# Antibody Fv designs against a TerB family protein

The target is a TerB family tellurite resistance protein from a Cytophagales bacterium.

Target sequence: MFELFESKKTKQIQKHLRNMVILGASDGQLQQTEKEILLKIGTRHGLKKSAIEKIMANPGHKHLPLGKNNEERFQQVYDMVEMTLSDGIAHETELHFCVEMAEKLGFQKSVVGLLIRKISLSIIEGTDKETIKKEVIALLPSFAL

Starting Fv, numbered sequentially along each chain: VH: EVKLEESGGGLVQPGGSMKLSCAASGFNLKKYKIDWVRQSPEKGLEWVAEIHSKSRNYAIHYAESVKGRFTVSRDDSKSSVYLQMNSLRAEDTGIYYCSGPLKDYWGQGTLVTVSA VL: QVVLTQSPGIMSASPGEKVTITCSASSSVEYIYWFQQKPGTSPKLWIYSTKFLASGVPARFRGSGSGTSYSLTISRMEAEDAATYYCQQSDSLPPTFGGGTKLEIK

Predicted starting complex, target first:
Amino acid sequence: MFELFESKKTKQIQKHLRNMVILGASDGQLQQTEKEILLKIGTRHGLKKSAIEKIMANPGHKHLPLGKNNEERFQQVYDMVEMTLSDGIAHETELHFCVEMAEKLGFQKSVVGLLIRKISLSIIEGTDKETIKKEVIALLPSFAL
Amino acid sequence: EVKLEESGGGLVQPGGSMKLSCAASGFNLKKYKIDWVRQSPEKGLEWVAEIHSKSRNYAIHYAESVKGRFTVSRDDSKSSVYLQMNSLRAEDTGIYYCSGPLKDYWGQGTLVTVSA
Amino acid sequence: QVVLTQSPGIMSASPGEKVTITCSASSSVEYIYWFQQKPGTSPKLWIYSTKFLASGVPARFRGSGSGTSYSLTISRMEAEDAATYYCQQSDSLPPTFGGGTKLEIK
């Protein structure tokens, strides 16, 4: 049971990493700095370097569409932030990377930093996901998606 | 609400020792790095030390000016970080802050005065 | 270690005036952080990752720069903006702060 749970968690981690690779490559090839950040995030979640490099080499889709409604948009951003913050290390460069990925996903540049920051601080403070979702969704129209 | 609260400061003679505490509440301290930063009129803000979480093997780094004299430690079960200061010098005088995740959380500081 | 040099050390500005504070690094850094501090209080994160405003920071503030040259700009000075501003890098150990810029209201 624990090993099956670990396999499902690993697949979920790989899915989120693949989504970030798709976003990073949406305007062309991944930049070297983006590759380095993705390797760092994936390794922190227990993925082997070879598995991460395989994902980066074969991203699949050309782009990842912005969610059709505010719940999907929240989930997309929340997953990126939660993956960045897992293992309890909040690195400034990785949060900046999250902001860049959200911009490529379709969020407005002028306010996306405040959105990512609010989710990050709420997770650090231990706010439950449903409360975070309600607060963030209330802000999404203000961010002019 | 995240709160960091420093304590243990006061007056101490040169060559003396003092232990500062940083009590954390409102977040899971064991997941995050904590920094000690001090401030004086002469030097402004000066980073002193950091202690990483267990996931980074509790890695510790010190400013060169305090290395060998100061020791940082943490007790995640008490949600606390400590700064043991030995062989104190006049230039160690200042307000000592602990700083939390994302540089966003700071305590109110505790004053350390090293004076003959 | 990376030395951050802020300029000016102290300045005054009238309400409505544009203010620019600079932070020069002795070697290239990727990100600069700005802190605001008022007397008797702790530093507050003001701008993170060079250009993003921290929570509650007014939109009149802007951060910019790259490499060794960074700035904090206030488009229209207000009395509440009077404070000391510090830049910080933490790309390389040790993390270092600038010497501060004391901004006063005329």
């Amino acid at each position: 049971m624990f090993e099956l749970f670990e396999s499902k968690k690993t697949k979920q981690i790989q899915k989120h990493l693949r989504n970030m690779v798709i976003l990073g490559a949406s305007d062309g090839q991944l930049q070297q700095t983006e590759k380095e950040i993705l390797l760092k995030i994936g390794t922190r979640h227990g993925l082997k370097k070879s598995a991460i490099e395989k994902i980066m080499a074969n991203p699949g889709h050309k782009h990842l569409p912005l969610g059709k409604n505010n719940e999907e948009r929240f989930q997309q951003v929340y997953d990126m932030v939660e993956m960045t913050l897992s293992d309890g290390i909040a690195h400034e460069t990785e949060l900046h990377f999250c902001v860049e990925m959200a911009e490529k996903l379709g969020f407005q540049k002028s306010v996306v930093g405040l959105l990512i920051r609010k989710i990050s601080l709420s997770i650090i403070e231990g706010t439950d996901k449903e409360t975070i979702k309600k607060e963030v969704i209330a802000l999404l129209p203000s961010f002019a998606l | 609400e995240v709160k960091l609260e420093e304590s243990g400061g006061g007056l101490v003679q040169p060559g003396g020792s003092m232990k500062l505490s940083c009590a954390a509440s409102g977040f899971n301290l064991k997941k995050y790095k904590i920094d000690w930063v001090r401030q004086s009129p002469e030097k402004g803000l000066e980073w002193v030390a950091e202690i990483h979480s267990k996931s980074r093997n509790y890695a510790i780094h010190y400013a060169e000016s305090v290395k060998g004299r100061f020791t940082v430690s943490r007790d995640d079960s008490k949600s606390s970080v400590y700064l043991q200061m030995n062989s104190l010098r006049a230039e160690d005088t200042g307000i000592y802050y602990c700083s939390g995740p994302l540089k966003d959380y700071w305590g109110q500081g505790t004053l350390v005065t090293v004076s003959a | 270690q990376v030395v951050l040099t802020q300029s000016p050390g102290i300045m005054s500005a009238s309400p409505g005036e544009k203010v620019t504070i600079t932070c020069s690094a002795s070697s290239s850094v990727e990100y600069i952080y700005w802190f605001q501090q008022k007397p008797g209080t702790s530093p507050k994160l003001w701008i993170y990752s060079t250009k993003f405003l921290a929570s509650g920071v007014p939109a009149r503030f802007r951060g910019s720069g790259s490499g060794t040259s960074y700035s904090l700009t206030i488009s229209r000075m207000e009395a509440e903006d009077a404070a000391t501003y510090y830049c910080q890098q933490s790309d390389s150990l040790p993390p270092t702060f600038g010497g501060g810029t004391k901004l006063e209201i005329k």

All structures and binding outcomes here are computed, and none has been measured.

## Trial 1: heavy Y32M, heavy S53L, light Y48Q

This variant is predicted to be strongly affinity-lowering. In the starting design, heavy Y32 (CDR-H1) rests against target G88 and I124, and heavy S53 (CDR-H2) grazes target D87. Light Y48, a framework residue, lies against target R117 and hydrogen-bonds to the G113 backbone. Losing both aromatic rings may be costly, but the variant cannot be placed reliably on the target. The starting design remains the template, the best design so far.

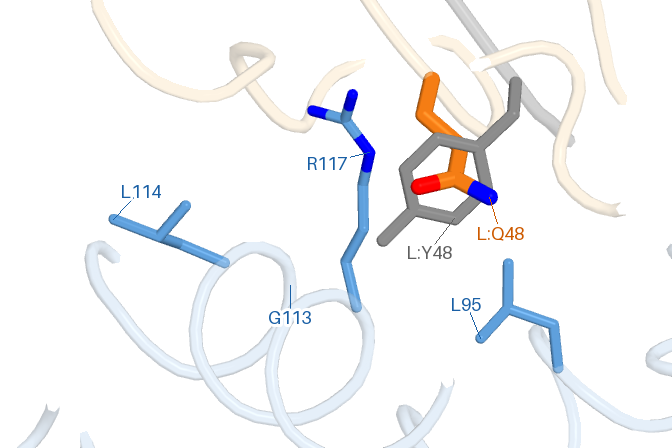
Light Y48Q beside target L95, G113, L114 and R117, with the old side chain gray, the new one orange and the target blue. Only one of the repeated predictions is pictured each time, with dashes for its possible hydrogen bonds; the description keeps to bonds found in a majority of the models.

## Trial 2: light Y31T, light Y48F

Introducing these edits raises predicted affinity. Light Y31 (CDR-L1) lies against target T93 and H96, whereas the smaller threonine contacts target E92. Light F48 gives up the hydrogen bond to target G113 but keeps a ring against R117, suggesting that the hydroxyl is dispensable. Target E92 also gains a hydrogen bond from light S49 and loses its packing with heavy K103. Neither edit can be credited alone, and both enter the template.

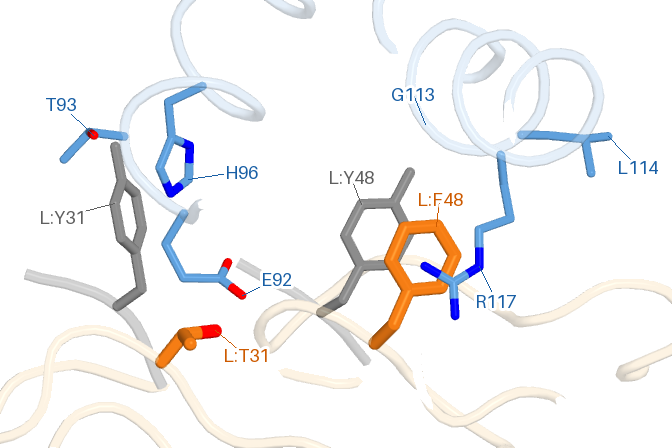
Light Y48F and Y31T near target E92, H96, G113 and R117.

## Trial 3: heavy L29F, heavy R56Q, heavy D104E

According to the prediction, these edits make the binder better at holding the target. Heavy 29 (CDR-H1) has no lasting target contact as either residue. Heavy R56Q (CDR-H2) trades a salt bridge with target D87 for packing against I89. Heavy E104 (CDR-H3) keeps the aspartate's salt bridge with target R117 and its contact with L121.

The pose shifts: heavy N28 gains a backbone-to-backbone hydrogen bond with target I124, and heavy L102 reaches target L95 and L121, while contacts such as light T31 with target E92 disappear. The longer glutamate may allow this seating, though it is not tested alone. All three edits carry forward.

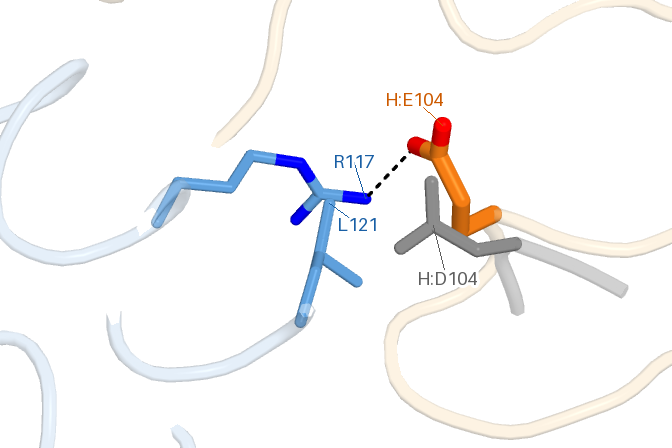
Heavy D104E beside target R117 and L121.

## Trial 4: heavy Y32L, heavy P101N, heavy E104R

Checked in silico, this variant looks like a major downgrade. Heavy Y32 and P101 (CDR-H3) both touch target I124 in the template, and neither replacement keeps a stable target contact. Heavy E104R puts a positive charge where an acid paired with target R117. The binder adopts a different pose, with the arginine bridging to target E125 and E135 and hydrogen-bonding to T127. These new bonds apparently do not make up for the lost arrangement. The template stays.

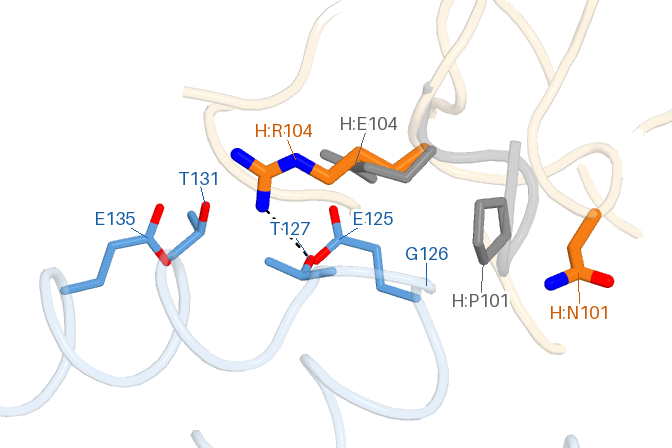
Heavy E104R and P101N near target E125, T127 and E135, with the old binder laid onto the new pose.

## Trial 5: heavy N28F, heavy Y105N

For this pair, the model expects binding to fall sharply. Heavy N28 (CDR-H1) bonds to target I124 through its backbone, which phenylalanine could in principle also do. Heavy Y105 (CDR-H3) covers target L121 and E125 and hydrogen-bonds to E125, a reach that asparagine probably lacks. With no trustworthy pose for the variant, the cause stays uncertain. Neither edit is kept.

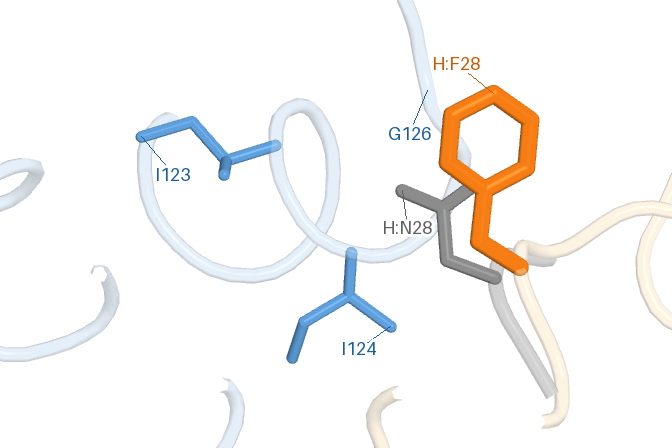
Heavy N28F near target I123, I124 and G126, with the variant laid onto the template's pose.

## Trial 6: heavy Y32M, heavy Q56S

This variant is predicted to be affinity-lowering. Heavy M32 keeps the tyrosine's contacts with target G88 and I124. Heavy S56 only brushes target D87, where glutamine rested on I89, and heavy L102 loses target L95. Thinner nonpolar packing may explain the decline. The template is unchanged.

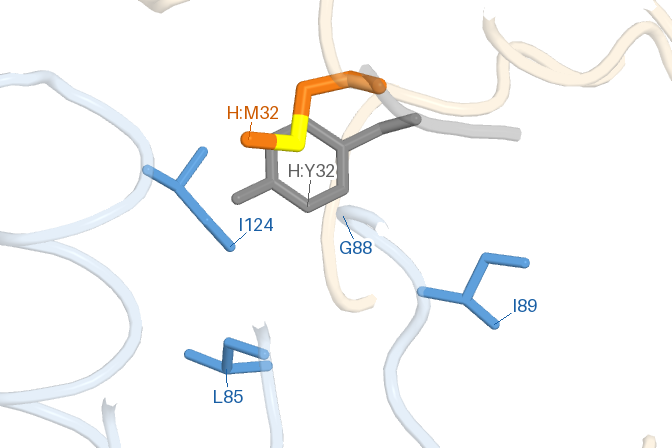
Heavy Y32M among target L85, G88, I89 and I124.

## Trial 7: heavy Y105N, light Y33R

Introducing these edits lowers predicted affinity. Heavy N105 loses the tyrosine's hold on target L121 and E125. Light R33 (CDR-L1) replaces a hydrogen bond to target E92 with a salt bridge, and light S49 gains hydrogen bonds to the same glutamate. The arginine seems to suit its acidic neighbour, so the missing ring at heavy 105 is the likelier cause. Both edits are dropped.

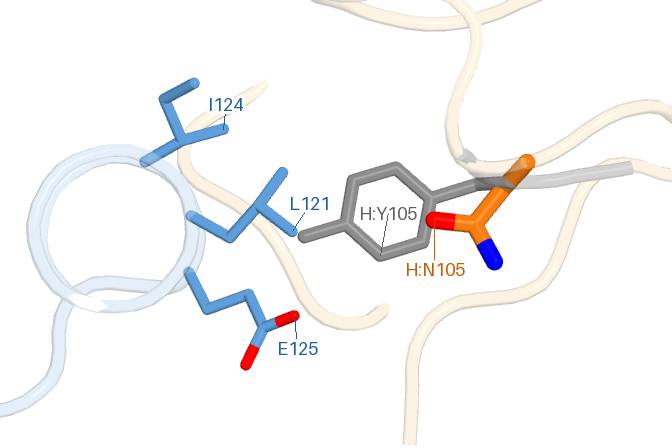
Heavy Y105N beside target L121, I124 and E125.

## Trial 8: heavy G26N, heavy Y105L, light F48Y

According to the prediction, these edits make the binder much worse at holding the target. In the template, heavy G26 (CDR-H1) just reaches target E125, and light F48 lies against target G113 and R117. Leucine at heavy 105 is hydrophobic but cannot supply the tyrosine's hydrogen bond to target E125. The model finds no dependable pose, so contacts cannot apportion the loss. The template stands.

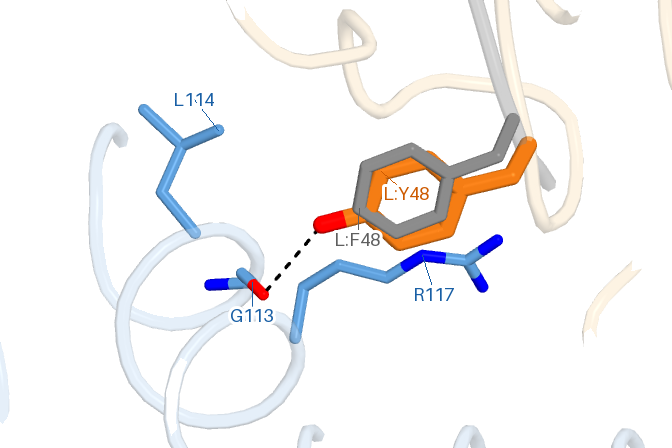
Light F48Y beside target G113, L114 and R117.

## Trial 9: heavy N28L, light T31L

Checked in silico, this pair looks like an upgrade. Heavy L28 preserves the backbone hydrogen bond with target I124 and adds packing against G126. Light T31 has no persistent contact in the template, while leucine reaches target T93 and H96, as the original tyrosine did. Both leucines plausibly help by burying more surface, though their shares are unknown. This variant becomes the template.

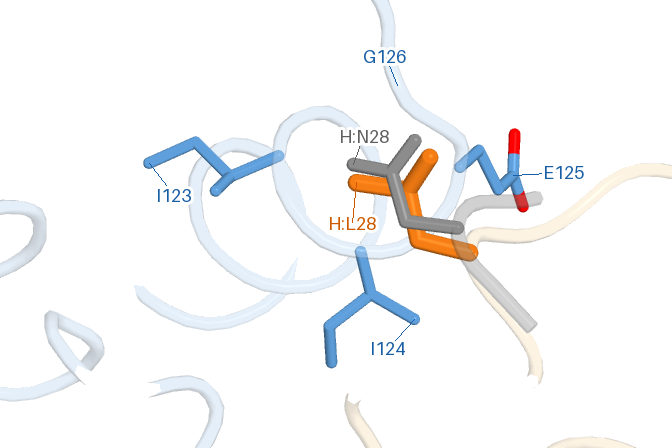
Heavy N28L beside target I123, I124, E125 and G126.

## Trial 10: heavy G26S, heavy Y105E

For these edits, the model expects binding to fall steeply. Heavy S26 loses the glycine's faint contact with target E125. Heavy E105 loses both target L121 and E125, and its charge probably suits neither the leucine nor the acid. CDR-H1 contacts also change: heavy F27 leaves target I124 and E125, and heavy L28 loses its backbone bond. New contacts, including a hydrogen bond from heavy Y32 to target E125, apparently fail to compensate. Neither edit is retained.

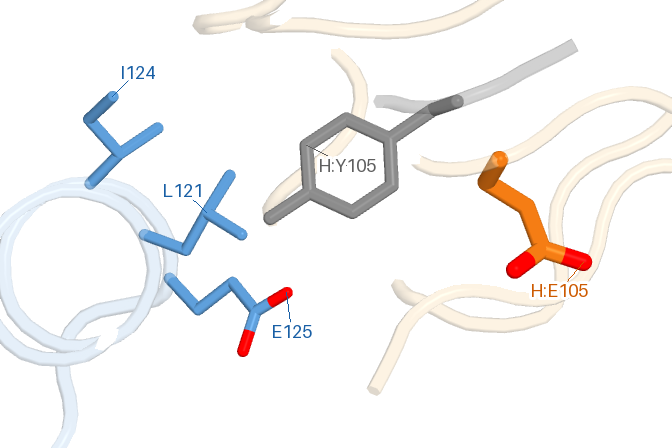
Heavy Y105E near target L121, I124 and E125.

## Trial 11: heavy K31Y, light Y33D

This variant is predicted to be strongly affinity-lowering. Heavy K31 (CDR-H1) only skims target G88, while light Y33 sits against target E92. Aspartate there would replace a ring with a repelling charge, although the variant yields no reliable pose to confirm this. The template stays.

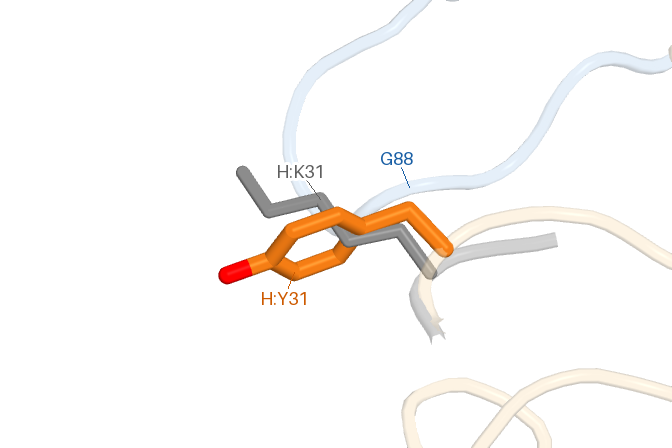
Heavy K31Y near target G88, with the variant laid onto the template's pose.

## Trial 12: heavy Y32I, light Y33D

Introducing these edits greatly lowers predicted affinity. Heavy Y32 nestles against target G88, A90 and I124, but isoleucine only grazes D87 and I124. Light D33 sits close to target E92, acid against acid, supporting the repulsion suspected in trial 11. Heavy F27 also loses target I124 and E125. Fresh hydrogen bonds to target S86 and D87 do not appear to offset this, and both edits are discarded.

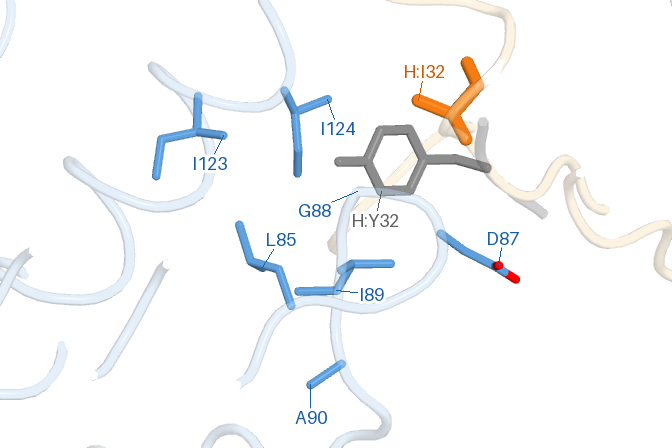
Heavy Y32I near target D87, G88, A90 and I124.

## Trial 13: heavy N57D, heavy E104D, light F48Y

According to the prediction, these edits make the binder worse at holding the target. Heavy 57 (CDR-H2) has no sustained contact before or after. Heavy D104 still pairs with target R117 and touches L121. Light Y48 keeps target R117 and regains the G113 hydrogen bond, but loses phenylalanine's packing with G113 and L114. Heavy Y105 also loses its packing against target E125. The template is unchanged.

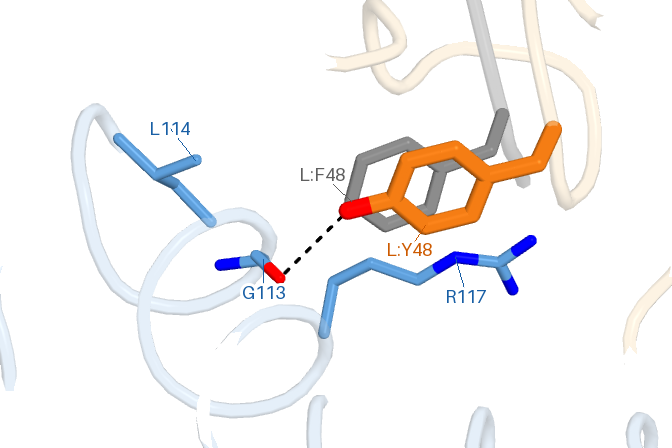
Light F48Y beside target G113, L114 and R117.

## Trial 14: heavy E104D, light F48Y

Checked in silico, this pair looks like a downgrade. Contacts at both positions change as in trial 13, so the decline does not require heavy N57D. Light 48 may do better with nonpolar packing against target L114 than with a hydrogen bond. The shorter acid at heavy 104 could also contribute, though its partners are the same. Neither reversion is kept.

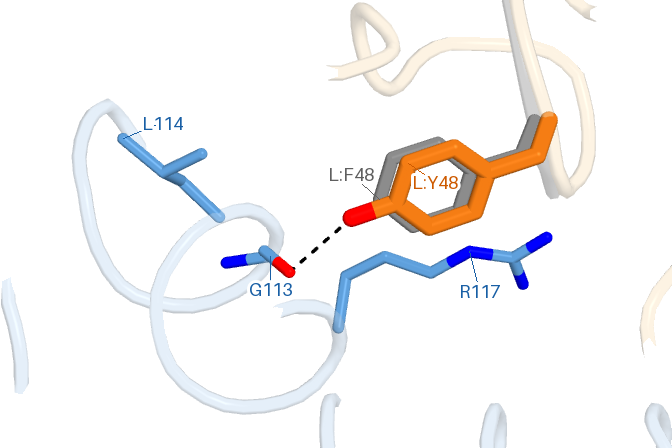
Light F48Y with target G113, L114 and R117.

## The final design

The best design comes from trial 9 and is predicted to bind far better than the start, with a confidently modelled interface. It carries heavy N28L, L29F, R56Q and D104E, and light Y31L and Y48F.

Final sequence: VH: EVKLEESGGGLVQPGGSMKLSCAASGFLFKKYKIDWVRQSPEKGLEWVAEIHSKSQNYAIHYAESVKGRFTVSRDDSKSSVYLQMNSLRAEDTGIYYCSGPLKEYWGQGTLVTVSA VL: QVVLTQSPGIMSASPGEKVTITCSASSSVELIYWFQQKPGTSPKLWIFSTKFLASGVPARFRGSGSGTSYSLTISRMEAEDAATYYCQQSDSLPPTFGGGTKLEIK

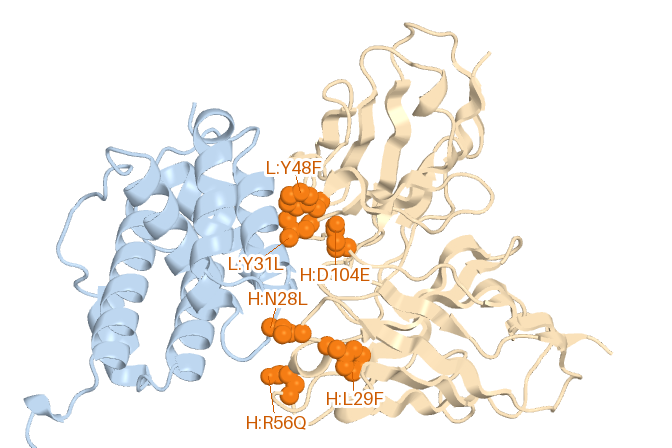
The final complex, with the target pale blue, the binder pale orange and side chains that differ from the start as orange spheres.

## What this target wants

The predictions favor aromatic and aliphatic side chains around target L121, I124 and E125, supplied by heavy F27, Y32, P101, L102 and Y105. Every variant replacing heavy Y32 or Y105 is predicted to bind worse, though always alongside other edits. Heavy L28 adds a backbone bond to target I124, and heavy Q56 covers target I89.

At target R117, the favored partners are an acid at heavy 104, glutamate in the best design, and phenylalanine at light 48. Target E92 is met by the positive heavy K103 and the ring of light Y33. Leucine suits light 31, against target T93 and H96.

The predictions argue against an acid at light 33 or heavy 105, a positive charge at heavy 104, and giving up nonpolar packing for extra polar bonds.